# Minibinder design against the ribosomal processing cysteine protease Prp from Bacillota

Target sequence: MTKVRFYQNDQGEILGFQTVGHAGYAQSGEDIVCAGISALVTNALNSIERFTKDDLEIQCDEAKGIIRMKMKGKRSKEAQLLLQSLRLGLESIEEEHGRYIKVSFKEV

Starting binder: RNFLRFSPSKSFLKAIANMVAAPFAIEHKDDPAIDMSNPQNLIESARQEGDNAIIRLRDSKGKIFEFTIDLRDFFLQ

Predicted complex (target, then binder):
Amino acid sequence: MTKVRFYQNDQGEILGFQTVGHAGYAQSGEDIVCAGISALVTNALNSIERFTKDDLEIQCDEAKGIIRMKMKGKRSKEAQLLLQSLRLGLESIEEEHGRYIKVSFKEV
Amino acid sequence: RNFLRFSPSKSFLKAIANMVAAPFAIEHKDDPAIDMSNPQNLIESARQEGDNAIIRLRDSKGKIFEFTIDLRDFFLQ
Repeated sequence: MTKVRFYQNDQGEILGFQTVGHAGYAQSGEDIVCAGISALVTNALNSIERFTKDDLEIQCDEAKGIIRMKMKGKRSKEAQLLLQSLRLGLESIEEEHGRYIKVSFKEV
Repeated sequence: RNFLRFSPSKSFLKAIANMVAAPFAIEHKDDPAIDMSNPQNLIESARQEGDNAIIRLRDSKGKIFEFTIDLRDFFLQ
């Protein structure tokens, strides 16, 4: 199961997120659910880099299926939009593939 | 590289559509026909045609913008 957690402040701004674990839909190299989650996350991070000047701290451990992102400083409205769109997309996958992905949030 | 045997689900196509709509709204933030606050509302359709996802966005004046996403690149990375 891939666990995705978004970290929010009390105003609903996304401060960061992490993904942990493998979806376990199929074997490595054939796990379309796992590959799709990774590609959606990577695309969102690349879009923030392309369309904003926000500073992101990103940590990856491919073997453990870990991606961690923390926003360092400015949180532009464009980055928030891209992160909210990522959240909506992952929640849609959870609705169909809830055995392999869980999306949650935590106020910090 | 092996070709992927699985087609993406409807939920995955919807997720791709969200990833298309949000940057599109950002790029058109000065256009009053494009509501940046809710880019998911721009999504007209998302469908698979062969190895491609075809995403159509519609602005508030009814203009259609079409995007083609190569799913092979998406799954072979």

All structures and outcomes here are computed predictions, not laboratory measurements.

## The binder's first helix and flanking contacts

When you put A15S+S37N+P39S+F74V into the starting binder, predicted affinity falls sharply. Beforehand, binder Ala15 in the first helix sits against target Leu40, Gly89 and Ile93, binder Phe74 in the second helix meets target Ala39 and Leu40, and the two loop positions lie by target Leu81. The variant has no reliable binding pose. Lost nonpolar packing is a plausible cause, but no single substitution can be blamed.

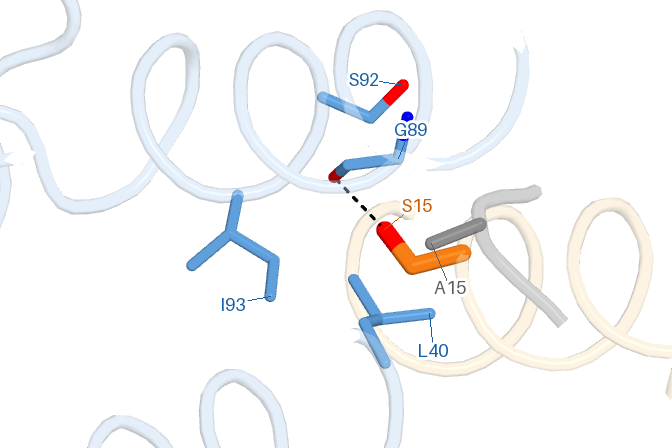
A15S beside target Leu40, Gly89 and Ile93, with the old side chain gray, the new one orange and target residues blue. Throughout, dashed lines are the polar contacts of just the one model drawn; some don't hold up in repeat predictions, and the text doesn't count them.

Consider S11H, which is predicted to worsen binding. Binder Ser11, early in the first helix, touches target Ile93 and hydrogen-bonds to target Glu96 through both backbone and side chain. Histidine rests against target Glu95 and Glu96 without either bond. Hydrogen bonds appear elsewhere but packing on target Leu40 is lost, suggesting that the larger residue shifts the helix.

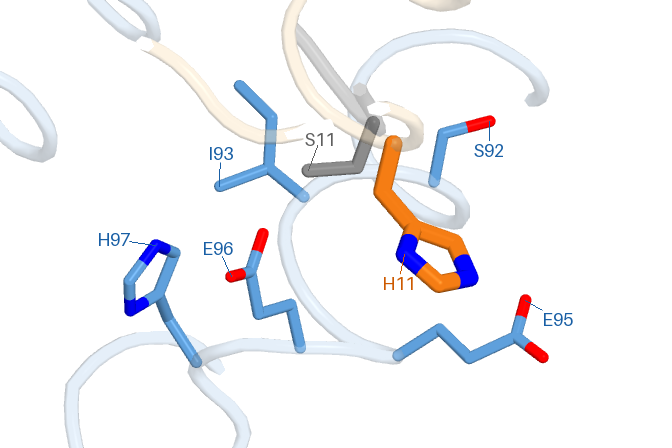
S11H near target Ile93, Glu95 and Glu96.

Versus the starting binder, the S11G+M36V variant is predicted to be the stronger binder, and it becomes the baseline, the design that receives further substitutions. Binder Gly11 keeps the backbone hydrogen bond to target Glu96. In the loop, Val36 only grazes target Leu81, whereas methionine covered target Lys77, Glu78 and Leu81. These diminished contacts do not explain the gain.

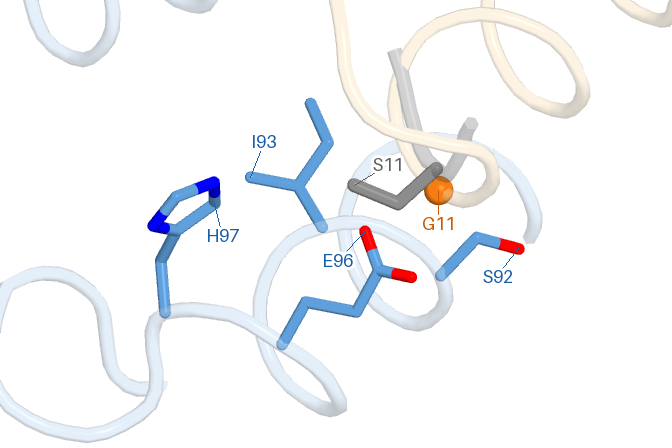
S11G near target Ser92, Ile93, Glu96 and His97.

Swapped into the baseline, A15F+I16L severely impairs modelled binding. Binder Ala15 fits against target Leu40, Gly89 and Ile93, while binder Ile16 hardly reaches the target. No dependable pose remains, perhaps because a phenyl ring cannot fit where a methyl group sat, though the two substitutions are not separated.

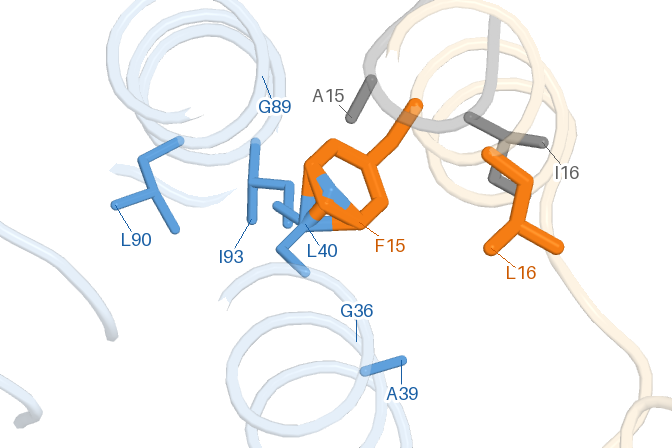
A15F+I16L beside target Leu40, Gly89 and Ile93.

With F6W+F12M+K29Q+F75A, computed binding comes out far weaker than the baseline's. The binder's three phenylalanines together covered target Ile32, Val33, Gly36, Ile93 and His97, and its Lys29 formed a salt bridge with target Glu78. The variant alters all three rings and removes that charge at once, and it cannot be placed with confidence.

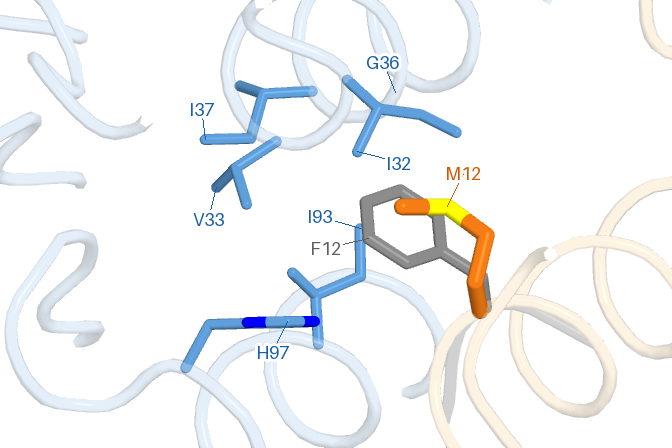
F12M among target Val33, Gly36, Ile93 and His97.

## The target surface around Gly36, Leu40 and Asn43

The M19E mutant should bind far less avidly than the baseline, according to the prediction. Binder Met19, midway along the first helix, lies against target Leu40 and Asn43. Glutamate finds no stable contact, and binder Ile26 loses target Phe51. In this sequence context, a charge may be poorly accommodated on a partly nonpolar surface.

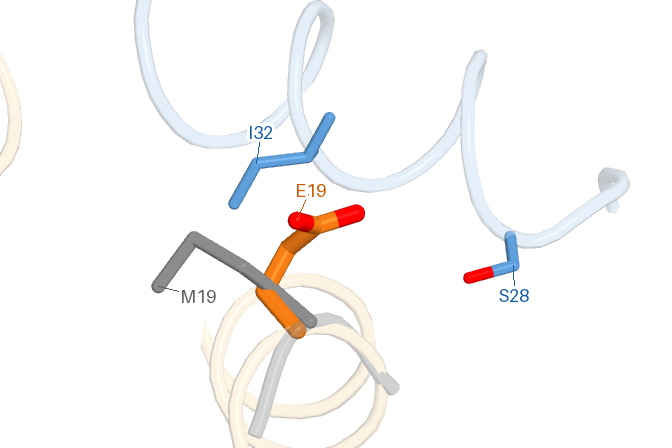
M19E, with the old binder overlaid on the new pose and target Ser28 and Ile32 drawn.

When you put F12V into the binder, expected affinity drops steeply. Binder Phe12 reaches from the first helix to target Val33, Gly36, Ile93 and His97, and valine keeps only Ile93. New contacts by binder Met19 do not compensate. Glycine leaves room on a helix surface, so the ring probably fills a hollow that valine is too short to occupy.

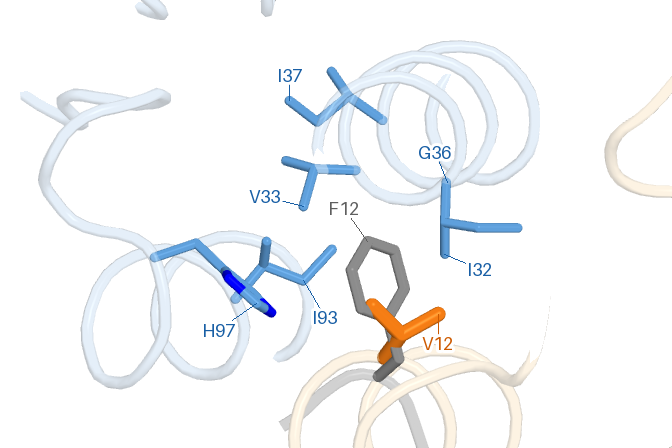
F12V among target Val33, Gly36, Ile93 and His97.

Consider M19F+E27R+K29Q+P39A, which greatly worsens predicted binding. The original residues engage target Leu40 and Asn43, Phe51, Glu78 and Leu81, in that order. Crowding at binder position 19 or loss of the salt bridge could contribute, but without a trustworthy pose the cause stays open.

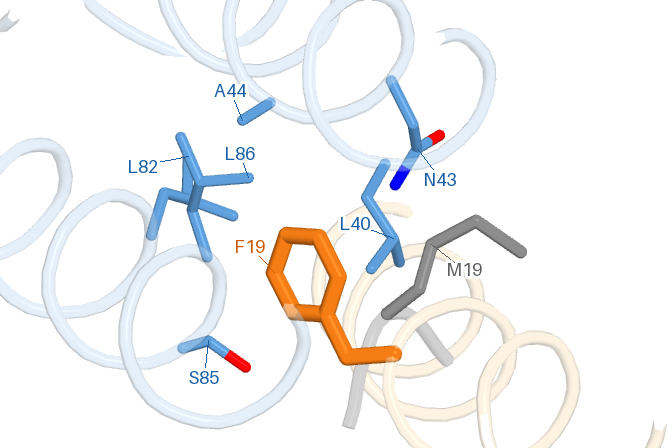
M19F near target Leu40, Asn43 and Ser85.

Versus the baseline, F12Q+F75L is predicted to be much the weaker binder. Binder Phe12 and Phe75 approach target Gly36 from different helices, and Phe75 also touches target Ile32. Replacing them with a polar amide and a smaller aliphatic group leaves no convincing pose, consistent with this patch preferring aromatic rings.

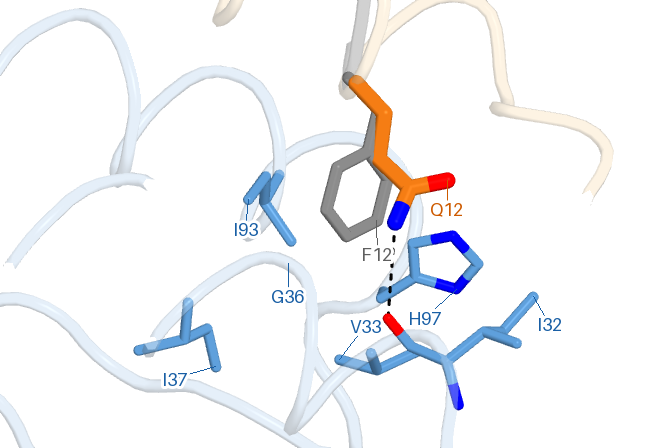
F12Q among target Ile32, Val33, Gly36 and Ile93.

## The target helix bearing Leu88 and Glu96

Swapped into the baseline, N18L boosts predicted binding and is carried forward. Binder Asn18, on the first helix, only brushes target Ser85, Leu88 and Gly89, whereas leucine settles against Leu88. The gain likely comes from turning an underused polar position into a hydrophobic contact.

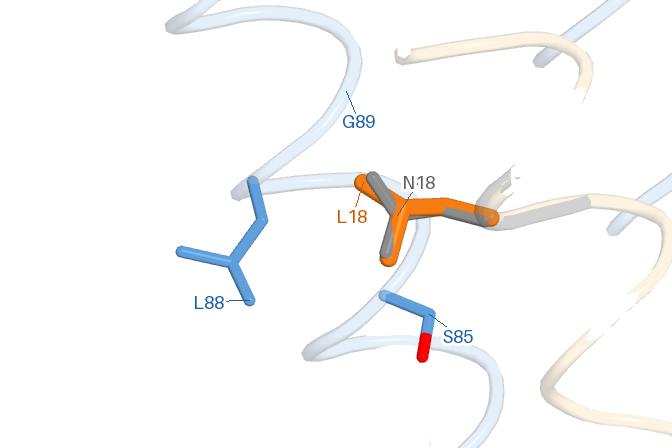
N18L beside target Ser85, Leu88 and Gly89.

With S9V+A15T, modelled binding comes out much weaker than for the new baseline. Binder Ser9, in the loop before the first helix, hydrogen-bonds to target Glu96, which a valine side chain cannot do. Threonine adds bulk and polarity where binder Ala15 meets target Leu40, Gly89 and Ile93. Either could explain why no clear pose emerges.

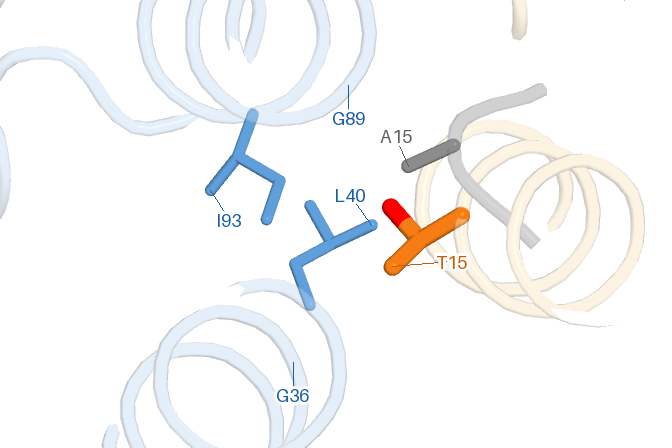
A15T beside target Leu40, Gly89 and Ile93.

The Q40E mutant is expected to bind about as well as the baseline and is not kept. Both glutamine and glutamate at this binder loop position merely skim target Leu88, so the added charge seems to matter little.

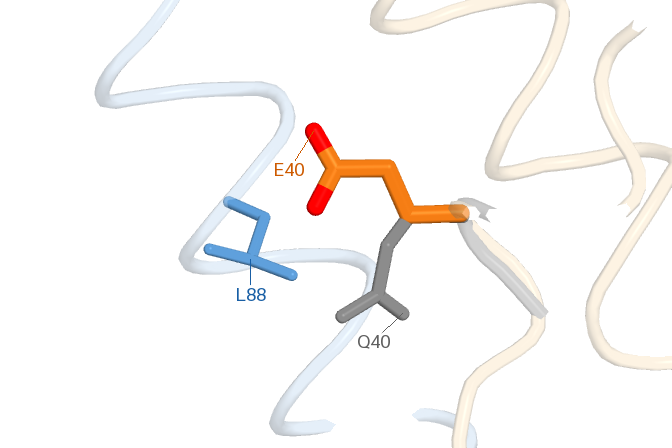
Q40E near target Leu88.

## The surfaces around target Ala39, Phe51 and Leu81

When you put E27H+Q77F into the binder, computed affinity falls a long way. Binder Glu27, late in the first helix, leans on target Phe51, and the binder's terminal Gln77 scarcely reaches target Ala39. The variant has no reliable pose, and these modest contacts do not explain so large a loss.

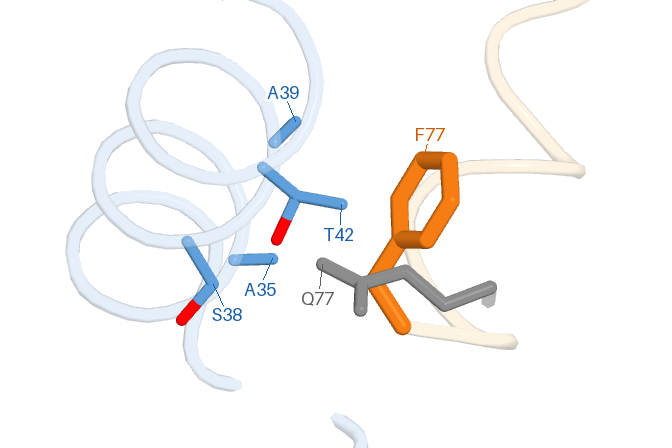
Q77F near target Ala35, Ser38, Ala39 and Thr42.

Consider M19E+V36F+S37D+F74Y, which improves predicted binding and becomes the baseline. Binder Glu19 retains methionine's contacts with target Leu40 and Asn43 and adds a hydrogen bond to Asn43. Binder Phe36 spans target Lys77, Glu78 and Leu81, while its neighbour Asp37 remains marginal. Binder Tyr74 holds target Ala39 and Leu40 but gives up Gly36.

Elsewhere, binder Phe12 gains target Ile37 and Leu40, binder Ala22 gains target Leu81, and binder Lys14 eases off target Ser92. M19E alone was strongly unfavorable, so these companions, or the earlier N18L, may help seat the glutamate. No one substitution can take the credit.

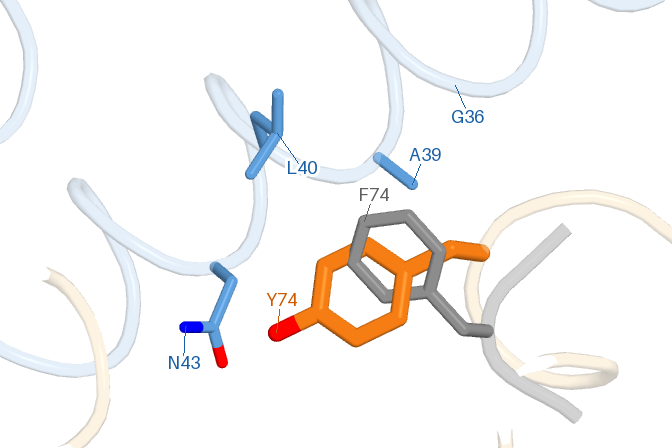
F74Y beside target Gly36, Ala39, Leu40 and Asn43.

Versus this baseline, K14G+E19K+P23Q+Q40G is modelled as a far weaker binder. It replaces binder Glu19, the hydrogen-bond partner of target Asn43, and binder Pro23, which nestles against target Phe51 and Leu82. The other two positions make little contact, although glycine at 14 could loosen the binder's helix. With no credible pose, these possibilities remain unresolved.

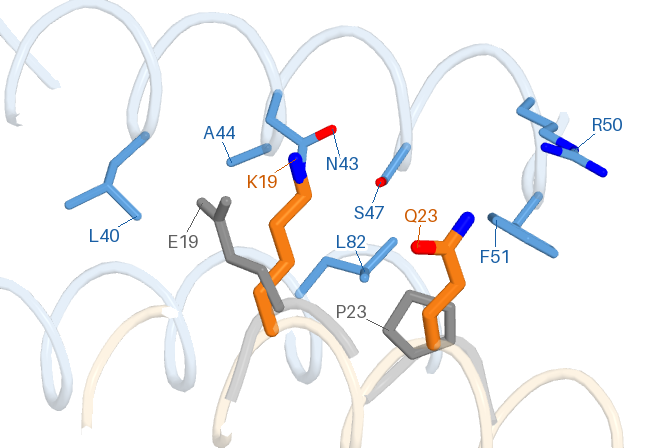
E19K+P23Q overlaid on the earlier design's pose, near target Leu40, Asn43, Phe51 and Leu82.

Swapped into the baseline, F12L+A22D badly impairs predicted binding. Leucine shrinks the side chain that reached target Val33, Gly36, Ile37, Leu40, Ile93 and His97, and aspartate puts a charge where binder Ala22 touched target Leu81. Both may disturb nonpolar packing, and the variant's placement is uncertain.

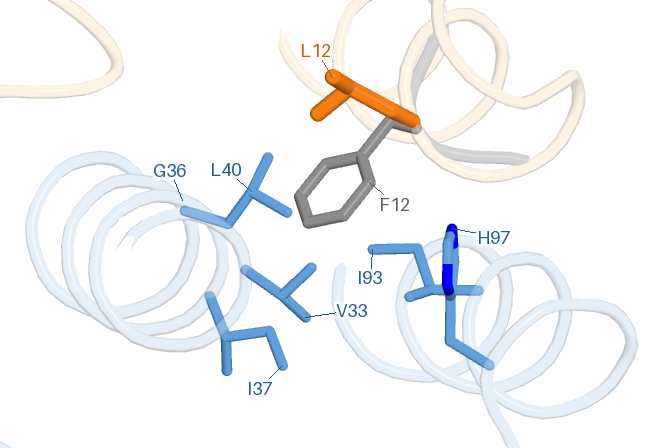
F12L overlaid on the earlier design's pose, among target Val33, Gly36, Ile37, Leu40, Ile93 and His97.

With E27I, computed binding comes out about equal to the baseline, which is retained. Glutamate and isoleucine both rest against target Phe51, suggesting that this contact does not depend on charge.

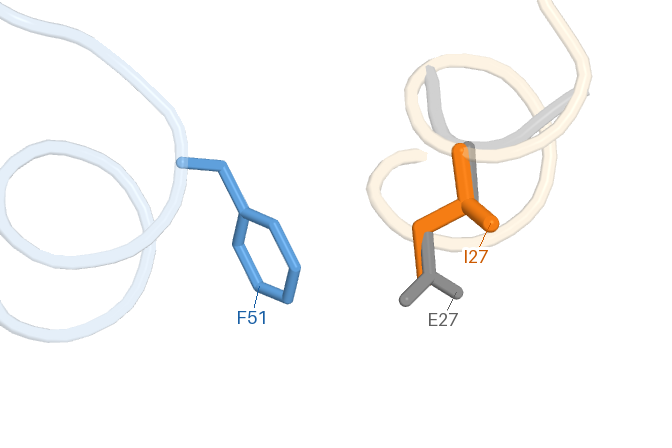
E27I beside target Phe51.

## The whole interface

The best design carries S11G+N18L+M19E+M36F+S37D+F74Y relative to the start. It has a confidently modelled interface and is predicted to bind far better than the starting binder.

Final binder: RNFLRFSPSKGFLKAIALEVAAPFAIEHKDDPAIDFDNPQNLIESARQEGDNAIIRLRDSKGKIFEFTIDLRDYFLQ

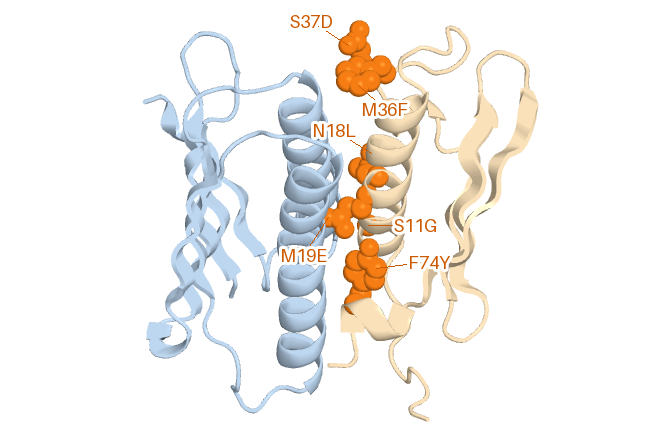
The final complex, with the target pale blue, the binder pale orange and side chains that differ from the start as orange spheres.

The predictions favor a binder helix laid along a largely nonpolar surface formed by the target's helices. Its core is phenylalanine at binder position 12, over target Gly36 and Ile93, and a small alanine at 15, although position 15 was only varied alongside others. Leucine at binder position 18 adds packing on target Leu88, and binder Ala22, Pro23 and Ile26 extend the interface toward target Phe51, Leu81 and Leu82. Aromatic residues at binder positions 6, 74 and 75 cover the target from Ile32 to Leu40, and another at 36 lies over target Leu81.

The favored design also keeps specific polar contacts: binder Ser9 and the Gly11 backbone with target Glu96, and binder Lys29 with target Glu78. Glutamate at binder position 19 pairs with target Asn43, but is favored only in the company of other substitutions. Binder positions 27 and 40 tolerate isoleucine and glutamate, respectively. The predictions argue against losing the ring at 12 or placing histidine at 11 and, less directly, against enlarging 15 or putting polar or charged side chains at 22 and 23.